# Changing a nanobody against an AraC family ligand binding domain

The target was an AraC family ligand binding domain-containing protein from Bacillota.

Target sequence, possibly a single domain: MEDAYVLQLRNRNFSDFYLCFCGYAKCEPLHNFGPAVRPNYLIHLILEGKGKYIVDNNRYELEAGQGFLIEPEIQTFYEADKENPWTYLWIGFAGTRAKEYLEEIGLGNGRKTFCCSHLPELKLMLVNILKRNTYSLENEFLRQSFLYSLVP

Starting nanobody, numbered sequentially rather than by an antibody scheme: QVQLVESGGGLVQAGGSLRLSCAASGYTFSIYIVGWFRQAPGKEREGVAAMSGLNGLTLYADSVKGRFTISRDKGKNTVYLQMDSLKPEDTATYYCAALFRDSSGNFRVQWGQGTQVTVSS

Predicted structure:
């Protein structure tokens, strides 16, 4: 079980790289998802706690300050720790250049995890995005800015 | 306070070019993203191009891809929109906008006053 806030979006002007949905969740011990396959790119950013991520027969032990990538049609599993379950945010995105931009930040092509030194700033941006559930140009600008802030 | 001033608009024939400038001044907080929007008479304001203030990645509306280029002056707080192969449909008031974080920690968008671009046939 998790305590979660979720936003789903429609992009009207940009096809190259756009936010589809995002969320924030405080997970209960051993909360898990998968094994499953997804149609979108998805990044999780770990704000607190720890857990494990399994992809391509590799197991990653992850903690606060780290993140992981889920790619379309790749089977994944992840689980919050029993003693110190993670709180994370997630970012679902798509676009014809999404793979290219992931490669610019060193993700994809076998690299599924990363460290994020500006995580408090990203959390603050996401909280603002979740509060702004209506379409407006200002809200779209904030959402797009969030995506670009994933690149160090 | 962050202030944005657009310049470079005007009247141009179809097929021509214009270069818009957006000069940022004032507050010391980092600008996270800066971009160009436009509004034609009777239409809603729409995004045209944007650039990340952190890493320079760019984004363009489908209607302007290949024709418009957003860029930034390295040593100055000035952002440009180079508009080539202009069409009458590009006629609009063009606005610069920037996202920043205010002293209360809230994300805010500052808008410029706009500059008119008119493309004649």
């Amino acid at each position: 079980m998790e305590d979660a806030y979720v936003l789903q979006l429609r992009n009207r002007n940009f096809s190259d790289f756009y936010l589809c949905f995002c969320g924030y969740a405080k997970c209960e011990p051993l909360h898990n998802f998968g094994p499953a396959v997804r149609p979108n790119y998805l990044i999780h950013l770990i704000l607190e706690g720890k857990g494990k991520y399994i992809v391509d027969n590799n197991r990653y032990e992850l903690e606060a300050g780290q993140g992981f990538l889920i790619e379309p049609e790749i089977q994944t599993f992840y689980e919050a720790d029993k003693e110190n379950p993670w709180t994370y945010l997630w970012i679902g995105f798509a676009g014809t250049r999404a793979k290219e931009y992931l490669e610019e930040i060193g993700l994809g092509n076998g690299r599924k995890t990363f460290c994020c030194s500006h995580l408090p700033e990203l959390k603050l941006m996401l909280v603002n995005i979740l509060k702004r559930n209506t379409y407006s140009l200002e809200n779209e600008f904030l959402r797009q800015s969030f995506l670009y802030s994933l690149v160090p | 306070q962050v202030q944005l001033v657009e310049s470079g608009g005007g009247l141009v024939q179809a097929g021509g070019s214009l270069r818009l400038s957006c000069a940022a001044s004032g507050y010391t907080f980092s600008i996270y993203i800066v971009g160009w929007f436009r509004q034609a008479p009777g239409k809603e304001r729409e995004g045209v191009a944007a650039m990340s203030g952190l890493n320079g990645l760019t984004l363009y509306a489908d209607s302007v891809k290949g024709r418009f280029t957003i860029s930034r002056d390295k040593g100055k707080n000035t952002v440009y929109l180079q508009m080539d192969s202009l069409k009458p449909e590009d006629t609009a008031t063009y606005y610069c906008a920037a996202l920043f974080r205010d002293s209360s920690g809230n994300f805010r968008v500052q808008w410029g006053q706009g500059t008119q671009v008119t493309v004649s046939s």

All structures here were computed, so every effect on binding is a prediction rather than a measurement.

## Round 1: L59Y/G105D

This pair was predicted to be strongly advantageous and became the parent sequence. The starting nanobody had no reliable placement on the target. Now Y59 in CDR2 lay against target N13, F14 and D16 and hydrogen-bonded to the N13 backbone, while D105 in CDR3 made no lasting contact. That points to the tyrosine, though neither change was tested alone.

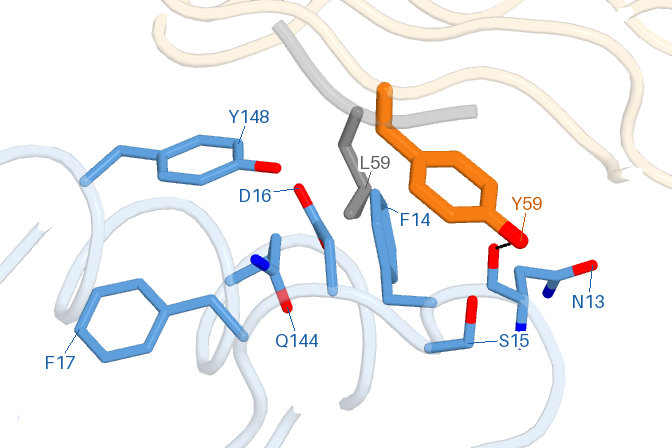
L59Y near target N13, F14 and D16, with the old side chain gray, the new one orange and target residues blue. Throughout, dashed lines are the polar contacts of just the one model drawn; the text counts only contacts that most of the models share.

## Round 2: Y32K

The variant was predicted to bind more weakly and was dropped. In CDR1, Y32 had hydrogen-bonded to target E121 and rested against E121 and M125. Lysine offered only a salt bridge to E121, apparently too little to offset contacts lost here and elsewhere.

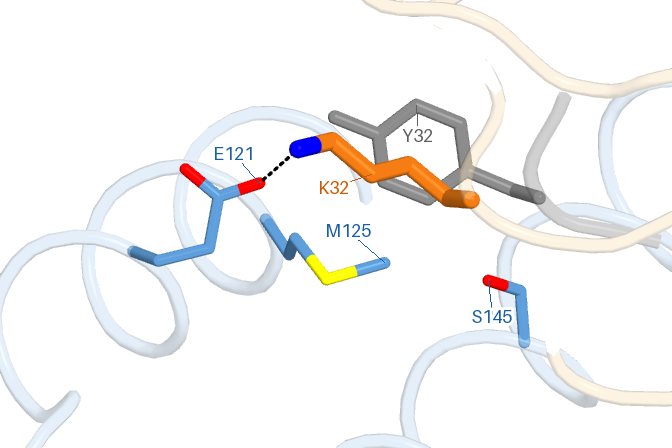
Y32K beside target E121 and M125.

## Round 3: I33A/R101L

By the model, this design was more likely to bind, and both changes were kept. In CDR1, I33 had touched target F141, Q144 and Y148, whereas alanine reached only F141. In CDR3, L101 gave up a salt bridge to target E121 and just grazed L124. The nanobody shifted, gaining hydrogen bonds to target S149 and H118, so the benefit may have come from a better overall fit.

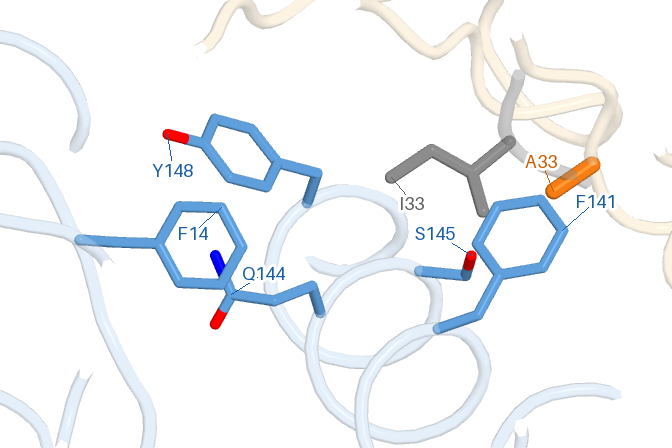
I33A with target F141, Q144 and Y148.

## Round 4: A33F/L54S/D105G

The combination was predicted to be damaging. F33 spread across target F14, F141, Q144, S145 and Y148, but S54 in CDR2 let go of target H118 and E121, and G105 lost a backbone hydrogen bond to target N128. Hydrogen bonds to target S145 and S149 also disappeared.

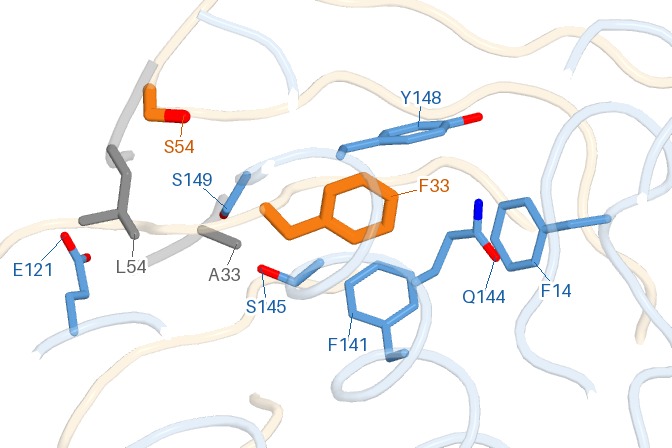
A33F and L54S with target F141, Y148 and S149.

## Round 5: L54F/L99H

Binding became far less likely in the model, which could not place this variant reliably. L54 had fitted against target H118, E121 and S149, and L99 in CDR3 against target F141 and L142. Extra bulk at the first site or polarity at the second could have been responsible.

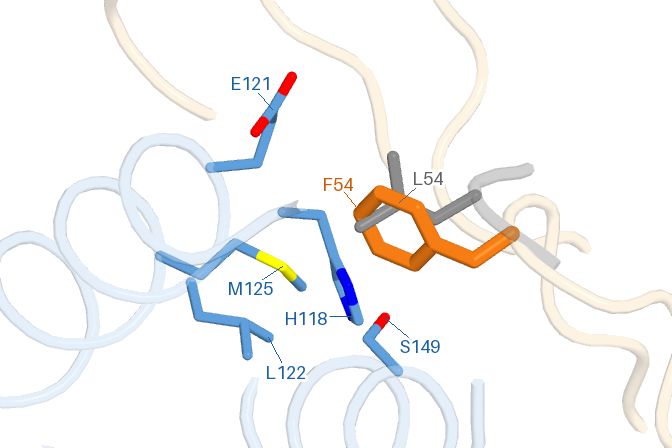
L54F near target H118, E121 and S149.

## Round 6: N55I/F107N

These changes were predicted to be severely damaging, leaving no convincing complex. N55 in CDR2 had hydrogen-bonded to the target backbone at Y148 and V151, which an isoleucine side chain cannot do. F107 in CDR3 had covered target L124, M125, N128 and L142, a largely greasy patch probably ill suited to asparagine.

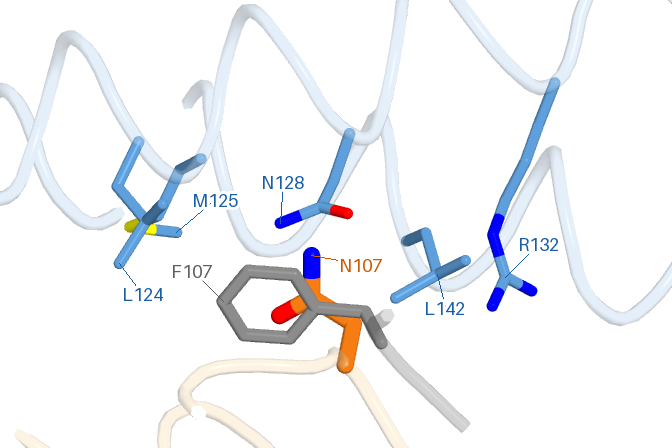
F107N with target L124, M125 and L142.

## Round 7: L54F/A98S/F107N

The model rated this variant far less likely to bind and found no dependable placement. A98 in CDR3 had only brushed target F141, so suspicion falls more on disturbing the well-packed L54 and F107, although neither was isolated.

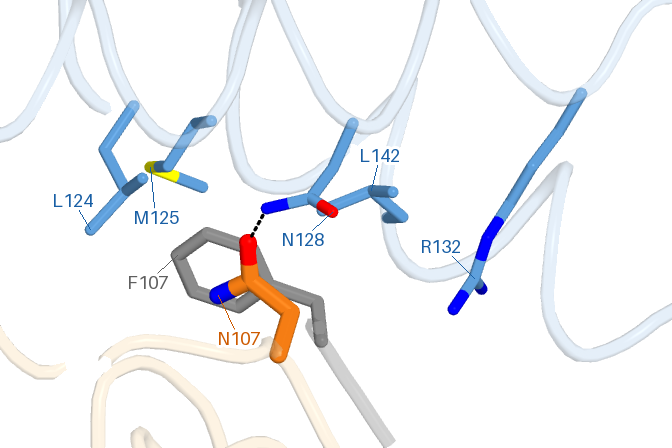
F107N amid target M125, N128 and L142.

## Round 8: L57A/Y59F

This CDR2 pair was predicted to be tolerated, with no gain, so the parent sequence stayed. A57 lost target V151 but kept Y148. F59 lost the hydrogen bonds to target S145 yet still lay against Q144 and Y148, suggesting that the ring mattered more than its hydroxyl.

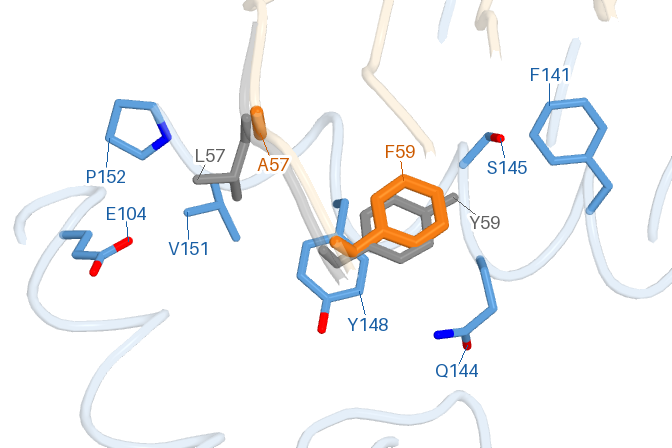
L57A and Y59F with target S145, Y148 and V151.

## Round 9: V34Y/D105S

Predicted binding was essentially unchanged, and neither change was kept. Position 34 in CDR1 only skimmed target F141 with either residue. S105 preserved the hydrogen bond to target N128, which used the nanobody backbone and so presumably did not need aspartate.

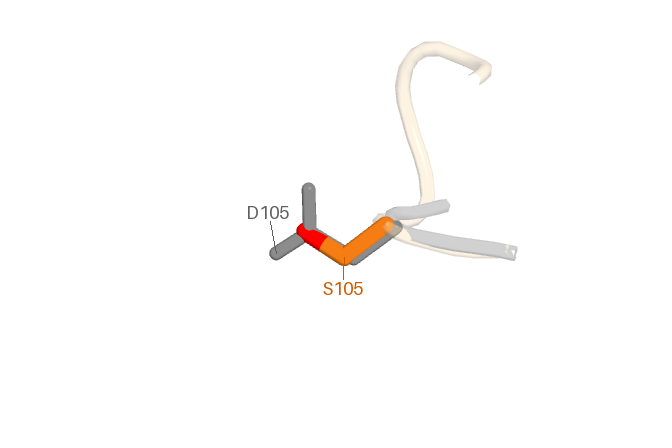
D105S, with no target residue close enough to draw.

## Round 10: Y32V/F107L

The pair was tolerated in the model but did not displace the parent sequence. V32 kept target M125 and lost E121. L107 lost target L124 but retained M125, N128, L142 and the backbone hydrogen bonds to N128 and R132. Nanobody L101 and D105 settled against target L124, perhaps compensating.

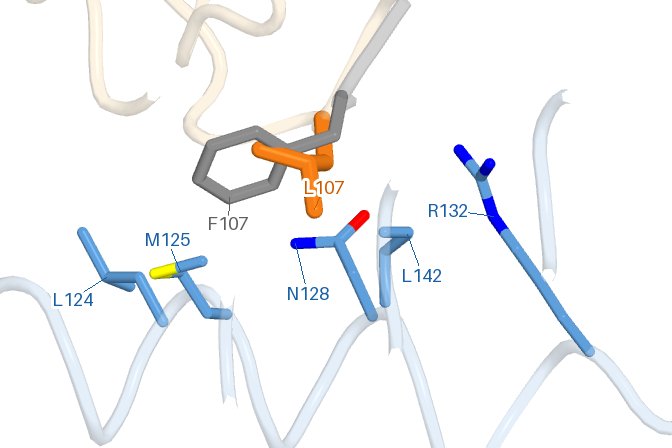
F107L with target L124, M125 and L142.

## Round 11: S52I

This CDR2 change was predicted to be neutral and was not adopted. It traded a hydrogen bond to target S149 for packing against S145 and Y148. Elsewhere, nanobody D62 gained target N13 and F14 while nanobody L54 lost target H118, and the exchanges seemingly balanced.

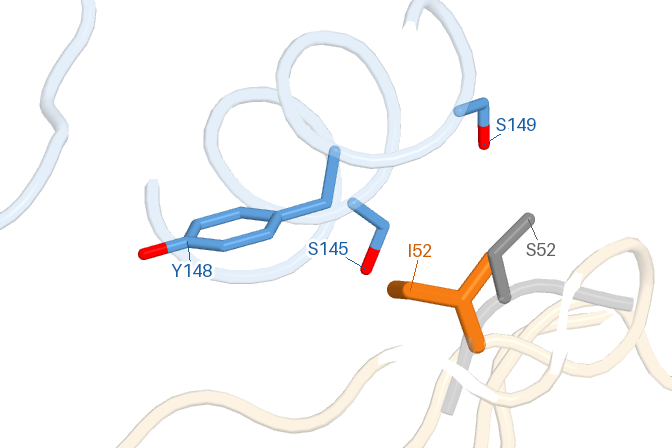
S52I beside target S145, Y148 and S149.

## Round 12: N106D

The new charge was predicted to be tolerated, without benefit, and the parent sequence stood. N106 in CDR3 had only grazed target N128, K131 and R132, and aspartate formed no salt bridge with either basic residue.

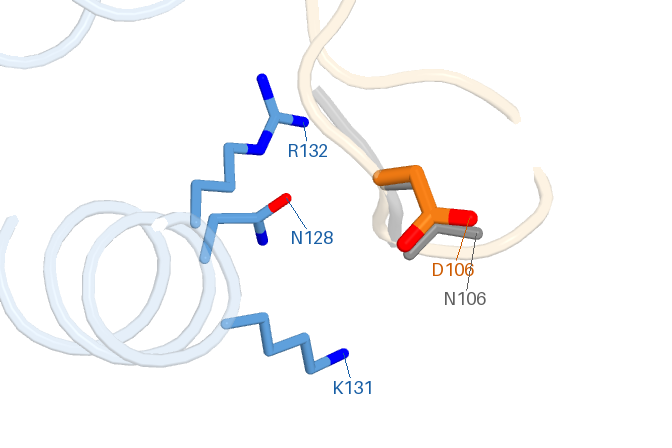
N106D near target N128, K131 and R132.

## Round 13: L54S

With this change alone, the nanobody was predicted to bind more tightly, and it became the parent sequence. Serine gave up target H118 and E121, and nearby hydrogen bonds to S145 and S149 vanished. In return, nanobody Y59 and A61 met target F14, and framework D62 made a backbone-to-backbone hydrogen bond with target N13.

A smaller residue may have let the nanobody lean toward that loop. The result also suggests that the damage in round 4 came from A33F, D105G or both.

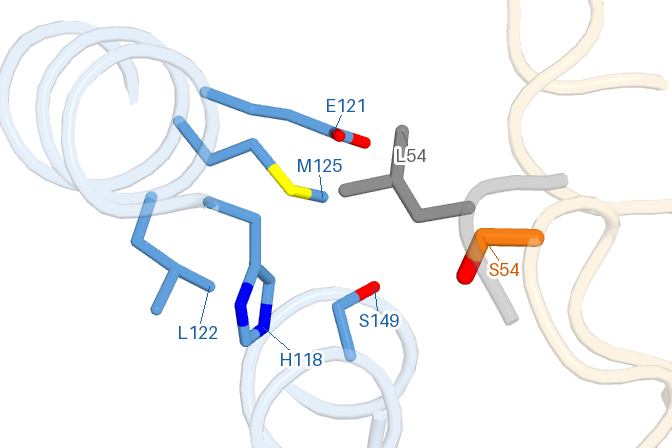
L54S with target H118, E121 and S149.

## Round 14: A33S/G35N

Much weaker binding was predicted for this CDR1 pair. S33 exchanged contact with target F141 for a hydrogen bond to S145, while N35 pressed against target F141, which glycine had hardly reached. Polar groups probably suited that aromatic surface poorly.

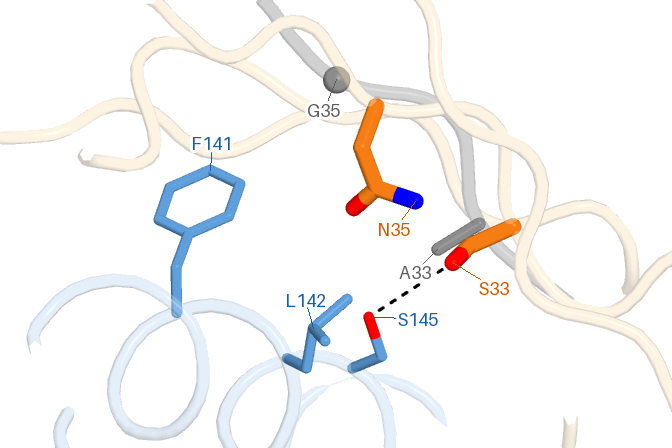
A33S and G35N with target F141 and S145.

## Round 15: Y32W

Tryptophan made the nanobody less likely to bind, by the model. It kept tyrosine's contact with target E121 and added M125, so the contacts do not explain the decline.

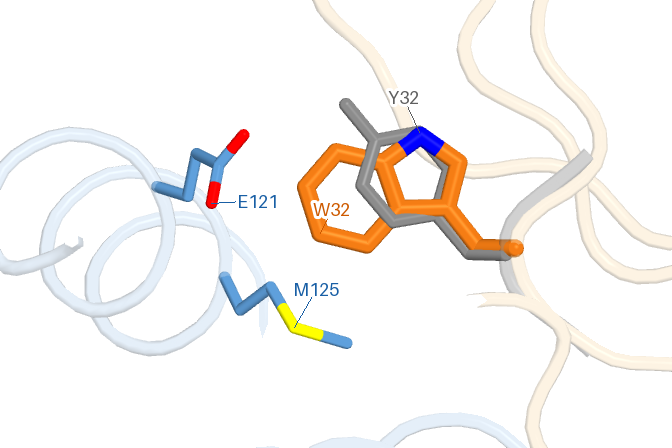
Y32W beside target E121 and M125.

## Round 16: T58V/L99P

Together these were predicted to be highly damaging. V58 in CDR2 gained a backbone hydrogen bond to target Y101, but P99 swapped target L142 for S145, and nanobody Y59 lost target Q144 and Y148. Proline may have distorted CDR3 and unsettled the wider interface.

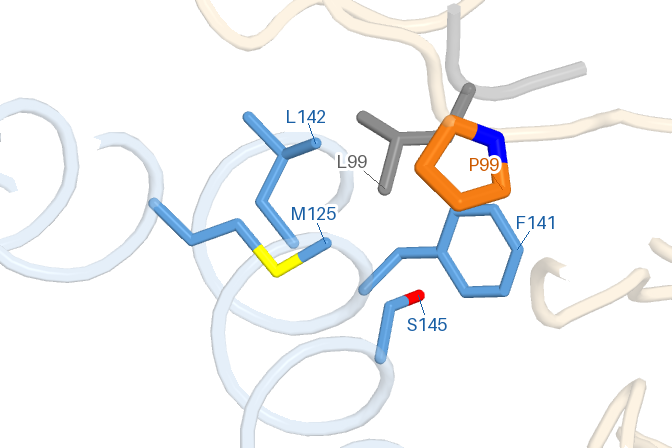
L99P with target F141, L142 and S145.

## Round 17: Y32K/S52I/G53R

The trio was predicted to be advantageous and became the parent sequence. K32 loosened its contact with target E121, I52 lay against target S145 and Y148 where serine had merely brushed S149, and R53 in CDR2 had no stable partner. Framework K65 gained a hydrogen bond to target S15.

In earlier parent sequences, Y32K alone had hurt and S52I had been neutral. The gain could therefore reflect G53R, the combination or the altered background.

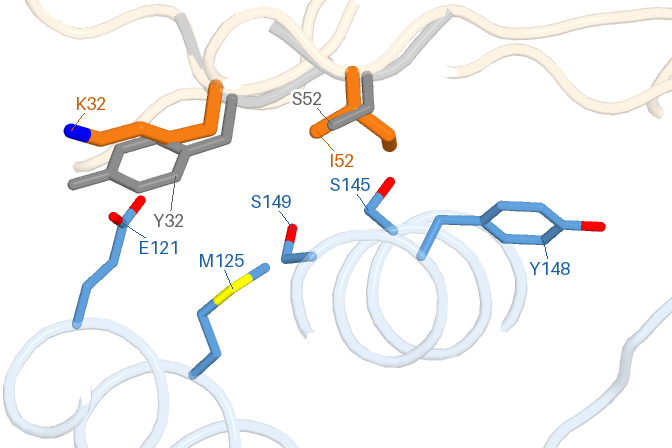
Y32K and S52I with target E121, S145 and Y148.

## Round 18: N55L/A97F/F107H

This variant was far less likely to bind, by the model, and had no credible bound arrangement. Leucine removed the amide that had bonded to the target backbone at Y148 and V151. F97 added bulk in CDR3 near target F141, and histidine put polarity where F107 had covered target L124, M125 and L142. Any of these could have contributed.

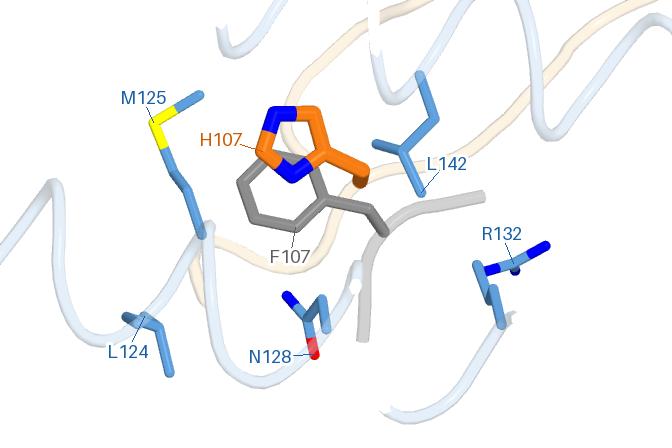
F107H with target L124, M125 and L142.

## The resulting design

The best design came from round 17 and carried Y32K/I33A/S52I/G53R/L54S/L59Y/R101L/G105D. It had a confidently modeled interface and was predicted to be far more likely to bind than the start.

Final sequence: QVQLVESGGGLVQAGGSLRLSCAASGYTFSIKAVGWFRQAPGKEREGVAAMIRSNGLTYYADSVKGRFTISRDKGKNTVYLQMDSLKPEDTATYYCAALFLDSSDNFRVQWGQGTQVTVSS

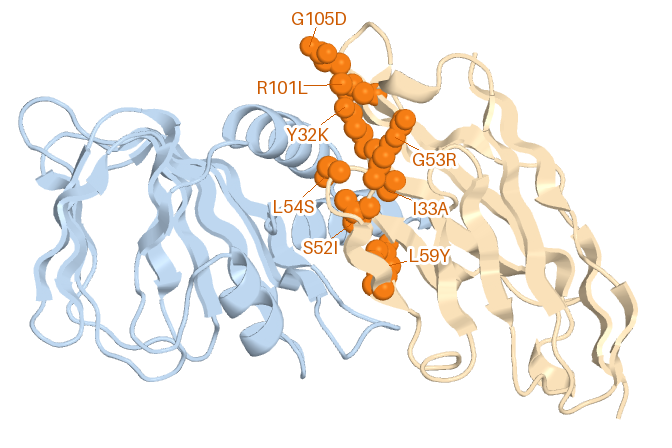
The final complex, with the target pale blue, the nanobody pale orange and changed side chains as orange spheres.

## What this target wants from a binder

The predictions favored hydrophobic coverage of the target's helices. Nanobody A33, F37, L99 and V109 surrounded target F141, while nanobody I52, L57 and Y59 gathered on target Y148. F107 covered target L124, M125 and L142. Phenylalanine at 59 and leucine at 107 were each tolerated within a pair of changes, suggesting that a ring suits the first site and a sizable nonpolar side chain the second.

Polar contacts completed the modeled interface. Nanobody N55 bonded to the target backbone, and the CDR3 backbone at 105 and 107 held target N128, with 107 also reaching R132. In the framework, D62 and K65 engaged the target loop from N13 to D16, and W111 bonded to target E138.

The model preferred serine to leucine at nanobody position 54 and, less certainly, a small nonpolar residue at 33. It disfavored tryptophan at 32, along with combinations that put polar residues at 33, 35, 99 or 107, placed proline at 99, or made N55 hydrophobic.